The starting design was a nanobody modelled against a Surface-adhesin protein E-like domain-containing protein from Cyanophyceae, lying across several strands and their neighbouring loops.

Target: MLKRLTVVGITVVASALTIPAPAQAEVNLAYVDTNEDGINYYIDLDSITRSGDYVEYIQSANDQTQSWFTVDVMRGNCATGAMQFQLGREYNADGTQTSAYDTPGEITIVPLGSVGETMLNTACNN

Starting binder, numbered sequentially rather than by an antibody scheme: QVQLVESGGGLVQAGGSLRLSCAASGSIPRVFKRGWYRQAPGKQRELVAAILLQGKITYADSVKGRFTLSRDNAKNTVYLQMNSLKPEDTAVYYCNVRTWIDYWGQGTQVTVSS

Here is the predicted structure of the unmutated complex.
């Protein structure tokens, strides 16, 4: 059973687009995989929405230094293996936003054996 | 669609220098890494240098102190300055952009004669 954590005494406006540094709120992130560059990938299990074959979900990434993190909105197709980056944000560890990506990426079939395949399968099975 | 164009390769004598450029065009989604790989005949492609998020730069041990990776965000371009070149640096050099998937340039030949 996954539990949602709420910071007592502060109303969390920590949508998946603003994952604050540890003082605000904890998002329900599940670790998924680490790639060969040492990038850790997480999925917000409470963000997963499904309509037919399509899922949308929020993923986050950091590395071993934990000096930065990302919050990205993804859309995938569970029948075809297609996936598309929708938009994303990048933050310093203190929660200061450093970058924004507001243009959807290309629709891509995730390669077999990739972190992307694992991410999509996780979203599709939850 | 993302396109990567390398330039700056060529033939140079040992001890010489080259500067590689990789210009990216198209709508680039989230980027996790930009950098250079190389592949010599009969060998596996290997990482040479990369810029990760927050400006962290990594180098292969074999090029540290001789190669410098830099970027110009306004031109959407990364550069690899290669100094004190050795014959062992002879390879095809590939620009890489890692997003959700990897994008690769066509490669530029660097040949270092002894």
């Amino acid at each position: 059973m996954l539990k949602r954590l709420t910071v007592v005494g502060i109303t969390v406006v920590a949508s998946a687009l603003t994952i604050p540094a540890p003082a605000q709120a904890e998002v329900n992130l599940a670790y998924v995989d680490t790639n060969e560059d040492g990038i850790n990938y997480y999925i917000d299990l409470d963000s997963i929405t499904r309509s037919g074959d399509y899922v949308e979900y929020i993923q986050s990434a950091n590395d071993q230094t934990q000096s930065w993190f990302t919050v990205d909105v993804m859309r995938g197709n569970c029948a075809t293996g297609a996936m598309q980056f929708q938009l994303g944000r990048e933050y310093n560890a203190d929660g200061t936003q450093t970058s924004a990506y507001d243009t959807p990426g290309e629709i891509t079939i995730v390669p077999l054996g990739s972190v992307g395949e694992t991410m999509l399968n996780t979203a599709c099975n939850n | 669609q993302v396109q990567l164009v390398e330039s700056g390769g060529g033939l140079v004598q040992a001890g010489g220098s080259l500067r590689l450029s990789c210009a990216a065009s198209g709508s680039i989604p989230r980027v996790f890494k930009r950098g250079w790989y190389r592949q010599a005949p009969g060998k596996q492609r290997e990482l040479v240098a990369a810029i990760l998020l927050q400006g962290k730069i990594t180098y292969a041990d074999s090029v540290k102190g001789r190669f410098t990776l830099s970027r110009d965000n306004a031109k959407n371009t990364v550069y690899l300055q290669m100094n004190s070149l050795k014959p062992e640096d002879t390879a095809v050099y590939y620009c890489n952009v890692r997003t959700w998937i990897d994008y690769w340039g066509q490669g530029t030949q660097v040949t270092v004669s002894s």

Its CDR1 lay over aromatic and acidic target side chains, CDR2 rested on the target's Trp68, and CDR3 reached both an acidic loop and the target's Met74 and Met83. All structures and binding effects here were predicted by computation, not measured in a laboratory. Each design was compared with its parent, the best design up to that point.

The first swap was R98H in CDR3, where arginine formed salt bridges with the target's Glu36 and Asp37. With it in place, the binder was predicted to bind about as well, and the parent stayed. Histidine hydrogen-bonded to the target's Tyr41 instead, perhaps offsetting the lost charge pairing.

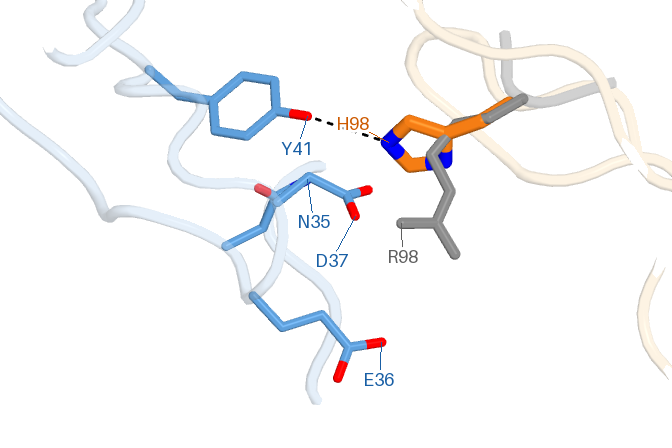
R98H beside the target's Glu36, Asp37 and Tyr41, with the old side chain gray, the new one orange and target residues blue. Only one of the repeated predictions is pictured each time, with dashes for its possible hydrogen bonds; the text follows the consensus of the predictions, so the two can differ.

I101V shortened a CDR3 residue that packed against the target's Thr108. The predicted outcome was essentially no change in affinity, and the swap was set aside. Valine leaned on the target's Pro111, apparently an even trade of nonpolar contacts.

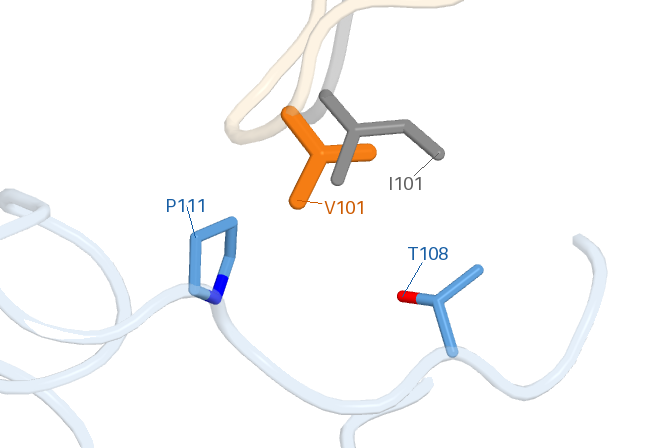
I101V with the target's Thr108 and Pro111.

R30Y replaced a CDR1 arginine that paired with the target's Asp72 and Glu90, hydrogen-bonded to its Arg89 backbone, and lay against its Thr70, Phe85 and Tyr101. The variant's modelled hold was far weaker, and no reliable pose emerged. A neutral ring probably could not satisfy the acidic side chains.

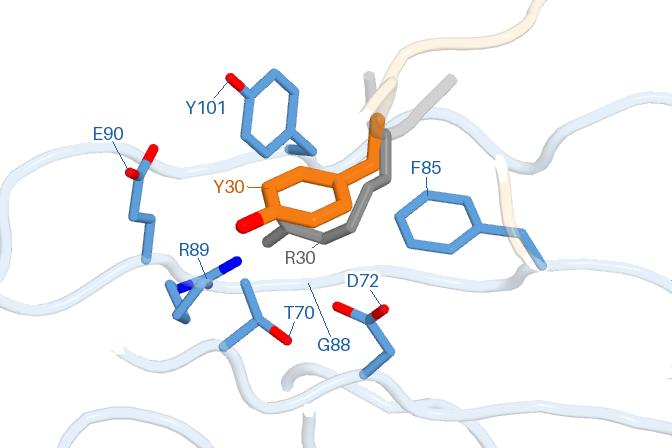
R30Y with the target's Asp72, Phe85, Glu90 and Tyr101.

R30W put tryptophan in place of the same salt-bridging arginine. Expected affinity was much lower, again without a trustworthy pose. Despite its aromatic lining, this site seemed to need a slender, positively charged side chain.

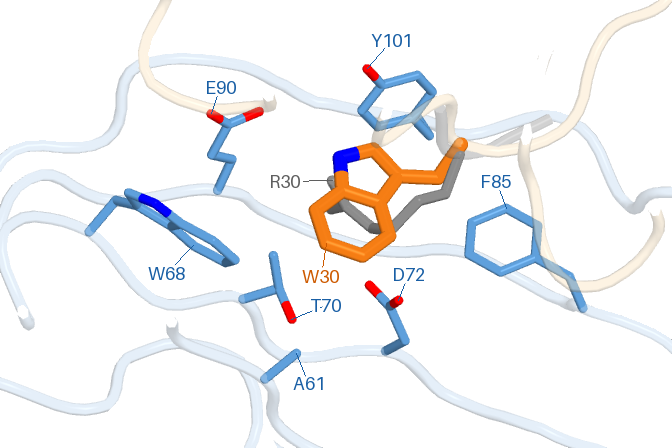
R30W laid onto the parent's pose, near the target's Asp72, Phe85 and Glu90.

F32G/K33N/R98Y removed a CDR1 ring resting on the target's Ile39, Tyr41 and Ala61, together with the lysine and arginine paired with its Asp37. The binder was predicted to bind far worse and could not be placed with confidence. Lost packing and lost charge could both have contributed.

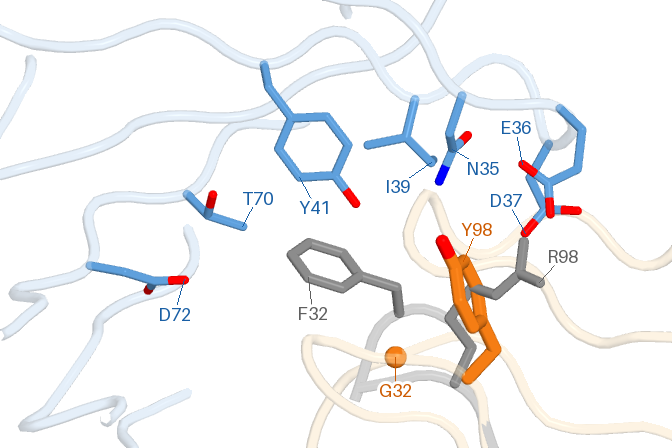
R98Y and F32G laid onto the parent's pose, near the target's Glu36, Asp37, Ile39 and Tyr41.

F32A cut back only that ring over the target's Ile39, Tyr41 and Ala61. The prediction was a large loss of affinity, with no dependable pose. A methyl group presumably could not replace the ring's packing or its support of CDR1.

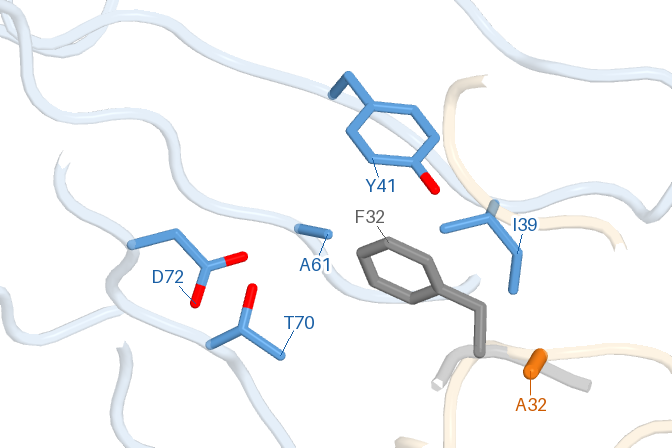
F32A with the target's Ile39, Tyr41 and Ala61.

W100Q exchanged a CDR3 tryptophan lying against the target's Met74, Met83 and Val110. The modelled hold was stronger, and this design became the parent. Glutamine kept only the Met83 contact, so added packing did not explain the gain. A narrower, flexible side chain may have let the binder seat more comfortably.

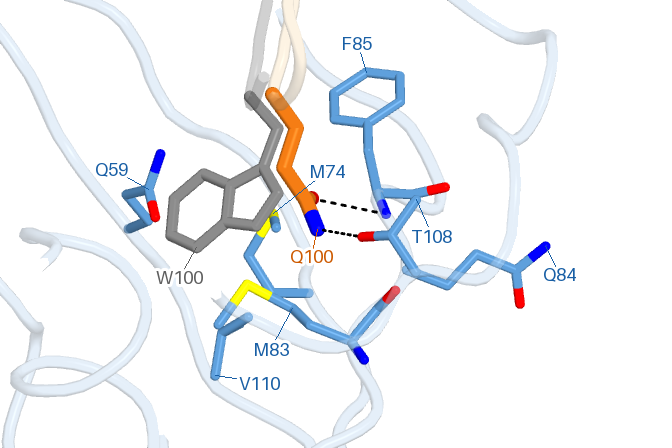
W100Q with the target's Met74, Met83 and Val110.

R30K changed the arginine bridging the target's Asp72 and Glu90. Expected affinity was about the same, and the parent remained. The pose shifted, but lysine preserved those salt bridges and the packing on the target's Phe85 and Tyr101. Charge and a long chain appeared to matter more than arginine's backbone hydrogen bond.

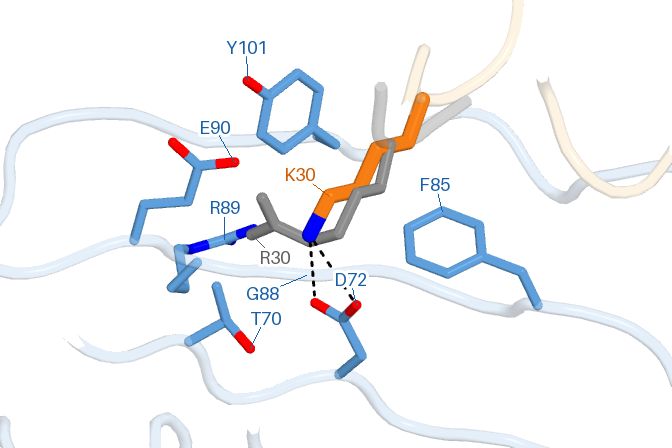
R30K with the target's Asp72, Phe85, Glu90 and Tyr101.

Y103G removed a CDR3 tyrosine that, in this parent, hydrogen-bonded to and packed against the target's Glu106. The binder was predicted to bind much worse, and its placement became uncertain. Glycine offered no side chain and may also have loosened the base of the loop.

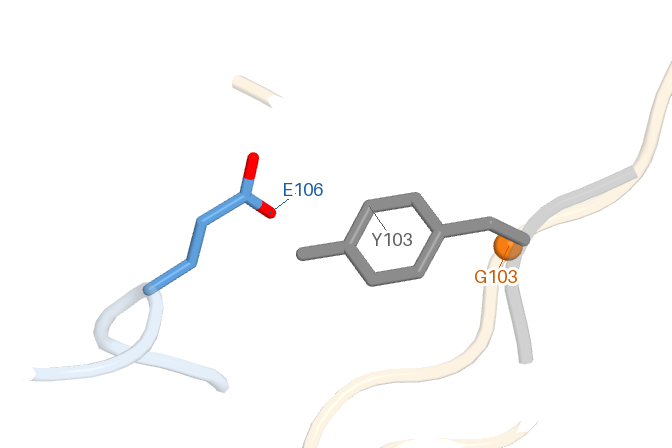
Y103G laid onto the parent's pose, beside the target's Glu106.

F32N/Q100F/Y103F altered residues touching the target's Tyr41, Met83 and Glu106, respectively. The computed outcome was a steep loss of affinity, with no convincing pose. Losing the ring at 32, adding bulk at 100 and removing the hydroxyl at 103 were all possible causes.

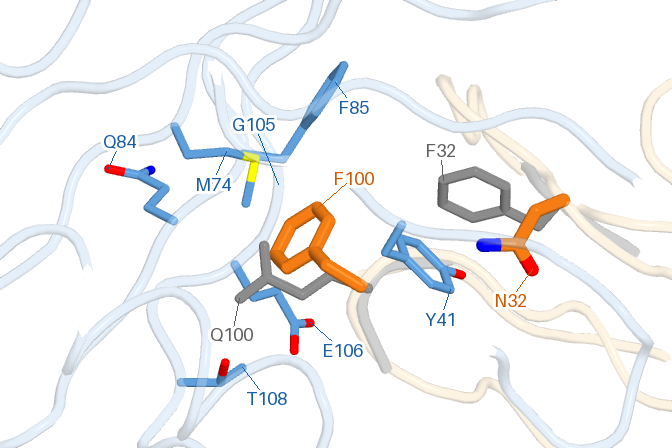
Q100F and F32N laid onto the parent's pose, near the target's Tyr41, Met74 and Phe85.

P29N/R30D/Y103H changed a CDR1 proline on the target's Phe85 and Gly105, the arginine at its acidic pair, and the tyrosine at its Glu106. The modelled hold was far weaker. In a different pose, the binder's Asp30 paired with the target's Arg89, while Asn29 and His103 found no lasting partners. Charge repulsion at the original site was a plausible contributor, though it was not isolated.

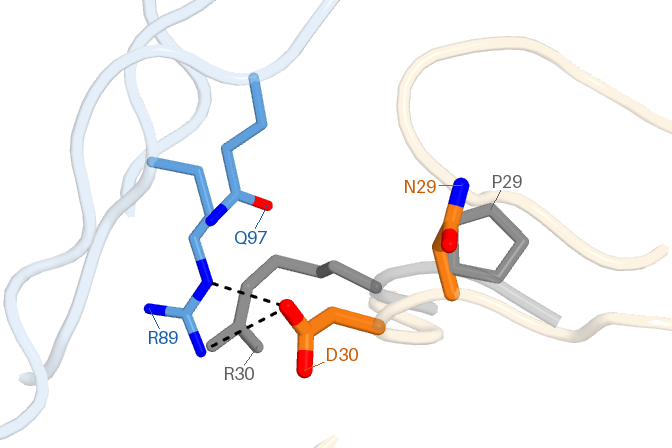
R30D and P29N near the target's Arg89 and Gln97, with the old binder laid onto the new pose.

P29G/L53I/Q100R replaced that proline, a CDR2 leucine on the target's Trp68 and Glu90, and the glutamine on its Met83. Expected affinity fell sharply, and no reliable pose was found. Extra loop flexibility, altered branching and a charge beside methionines could not be told apart as causes.

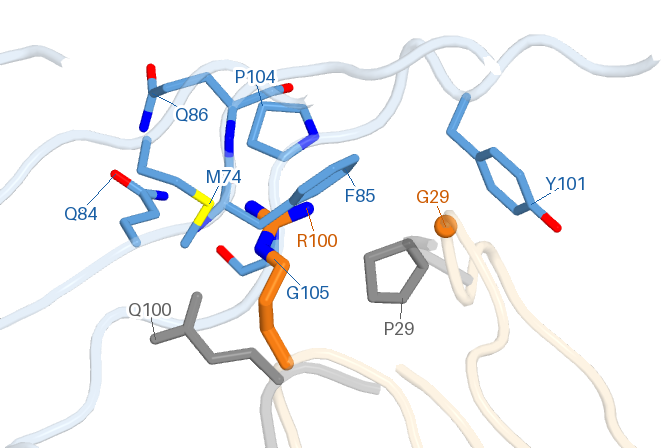
Q100R and P29G laid onto the parent's pose, near the target's Met74, Phe85 and Gly105.

R98K exchanged the arginine paired with the target's Glu36 and Asp37. The binder was predicted to bind far worse. Lysine kept the charge but made no persistent contact. Since histidine had been tolerated in the starting design, reaching a polar partner seemed more important here than charge alone.

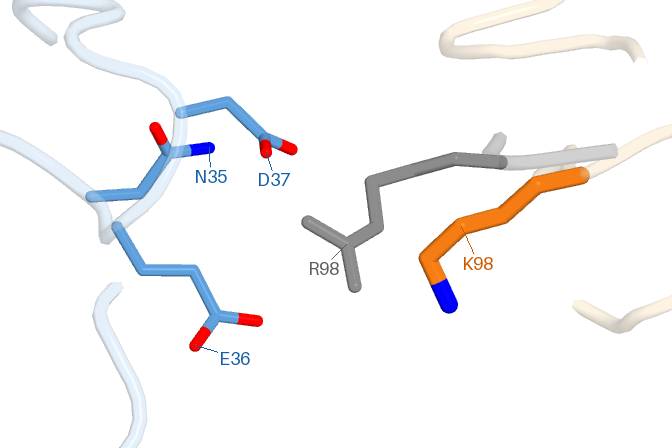
R98K with the target's Asn35, Glu36 and Asp37.

R30K/V31I/T58K changed the arginine at the target's Asp72 and Glu90, a valine grazing its Tyr101, and a CDR2 threonine with no regular partner. The predicted outcome was a gain of affinity, making this the parent. In a shifted pose, the binder's Lys30 retained the salt bridges, Ile31 made no stable contact, and Lys58 reached the target's Asp37 and Glu36 backbone. The binder's Lys33 also gained a bridge to Glu36. R30K alone had been neutral, so fuller pairing with the acidic loop was a reasonable explanation, although neither other swap was tested singly.

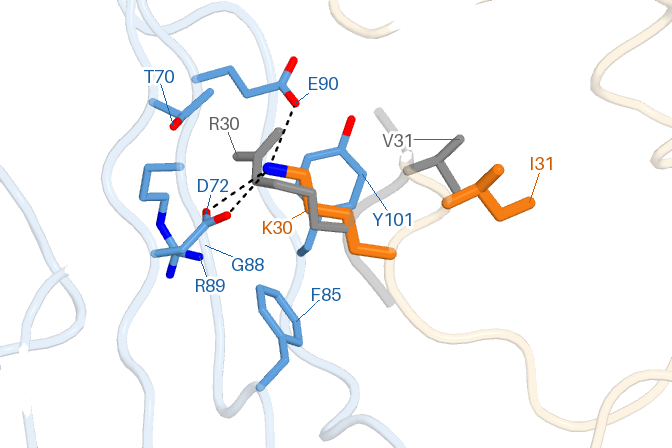
R30K and V31I with the target's Asp72, Phe85, Glu90 and Tyr101.

T99S trimmed a CDR3 threonine that now hydrogen-bonded to the target's Glu106. The modelled hold was much weaker, with no dependable pose. Serine still had a hydroxyl, so the contacts did not explain this; threonine's branching may have steadied the loop.

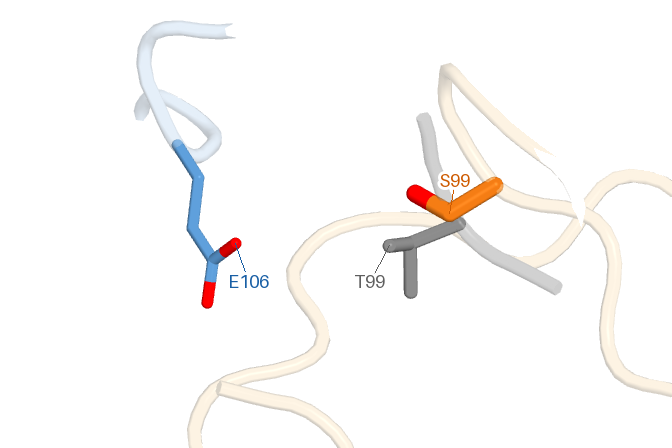
T99S beside the target's Glu106.

P29A replaced the proline, which by then rested on the target's Gly105. Expected affinity was higher, and the design became the parent. Alanine packed on the target's Phe85, while the binder's Gln1 gained a backbone hydrogen bond to Glu106 and its Ile101 reached Pro111. The binder's Thr99 and Gln100 lost their hydrogen bonds. Removing the proline ring perhaps allowed a better overall fit.

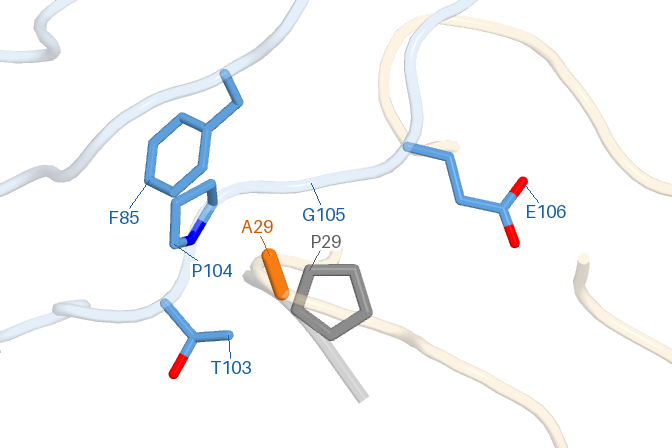
P29A with the target's Phe85, Gly105 and Glu106.

Q54H/R98S/Y103R changed a CDR2 glutamine that touched the target's Trp68 and hydrogen-bonded to its Glu90, the arginine at its Glu36, and the tyrosine at its Glu106. The binder was predicted to bind worse, and the parent stayed. Its His54 kept only the Trp68 packing, Ser98 had no consistent partner, and Arg103 formed a salt bridge with Glu106. That new pairing apparently did not offset the losses.

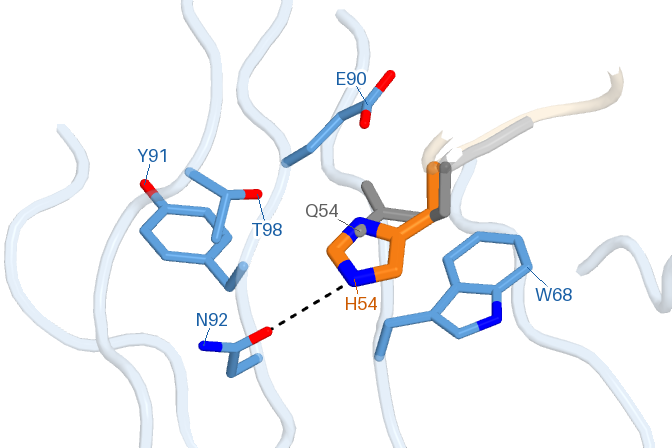
Q54H with the target's Trp68 and Glu90.

A29F/K30R/Q100W enlarged the alanine on the target's Phe85, the lysine at its acidic pair, and a glutamine now only brushing the methionine patch. The computed outcome was a large loss of affinity. The binder's Phe29 merely grazed the target, Arg30 kept the salt bridges, and Trp100 packed on Met74, Met83 and Phe85. Its Lys33 and Gln54 lost their polar links to Glu36 and Glu90, suggesting that added bulk disturbed the fit elsewhere.

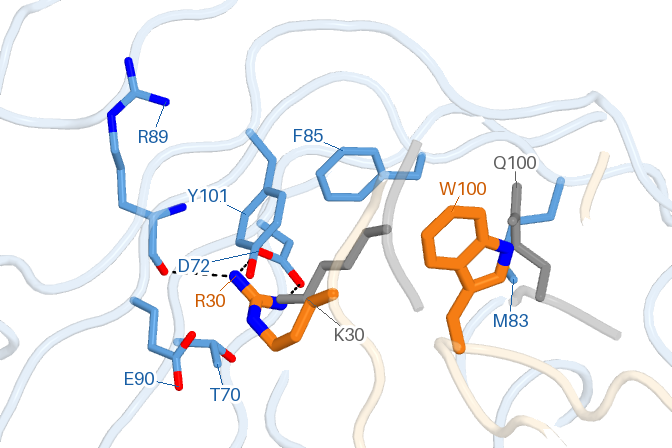
K30R and Q100W with the target's Asp72, Met83, Phe85 and Glu90.

Q100W alone replaced that lightly touching glutamine. The modelled hold was far weaker, so this swap could have accounted for the preceding result. Tryptophan packed against the target's Gln59, Met74, Met83 and Phe85, yet the binder's Lys33 again lost its bridge to Glu36. Local packing seemingly came at the expense of the wider interface.

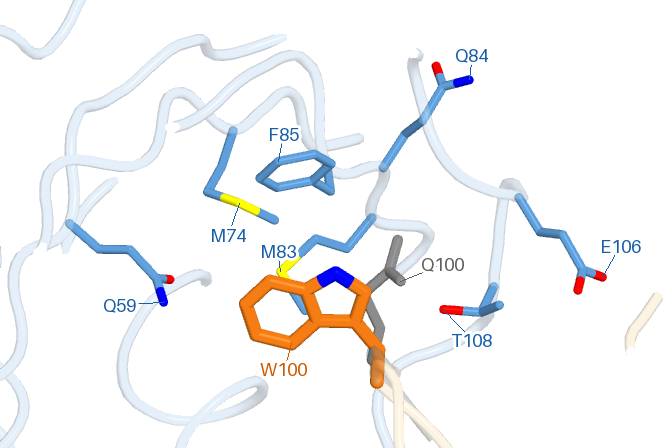
Q100W with the target's Gln59, Met74, Met83 and Phe85.

The best design therefore carried P29A/R30K/V31I/T58K/W100Q. It had a confidently modelled interface and was predicted to bind far better than the start.

Final binder: QVQLVESGGGLVQAGGSLRLSCAASGSIAKIFKRGWYRQAPGKQRELVAAILLQGKIKYADSVKGRFTLSRDNAKNTVYLQMNSLKPEDTAVYYCNVRTQIDYWGQGTQVTVSS

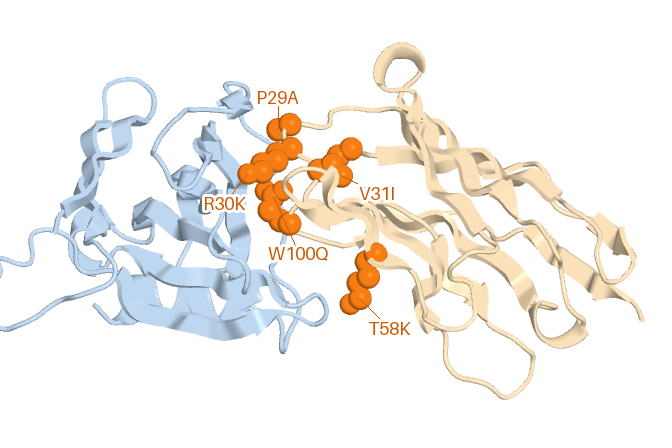
The whole final complex, with the target pale blue, the binder pale orange and side chains differing from the start as orange spheres.

Overall, the predictions favored a binder that answered this target's acidic patches with well-placed polar side chains. Binder position 30 needed lysine or arginine to reach the target's Asp72 and Glu90 past Phe85 and Tyr101. The target's Glu36 and Asp37 were served by the binder's Lys33, Lys58 and Arg98, its Trp68 by Leu53 and Gln54, and its Glu106 by Tyr103 and the backbone hydrogen bond of Gln1. Alanine suited binder position 29, and glutamine suited 100. The binder's Phe32 and Thr99 were worth keeping, although neither held a steady target contact in the final model. The predictions argued against aromatic or acidic residues at 30, small residues at 32, lysine at 98, serine at 99, glycine at 103, and tryptophan at 100, however well it seemed to pack.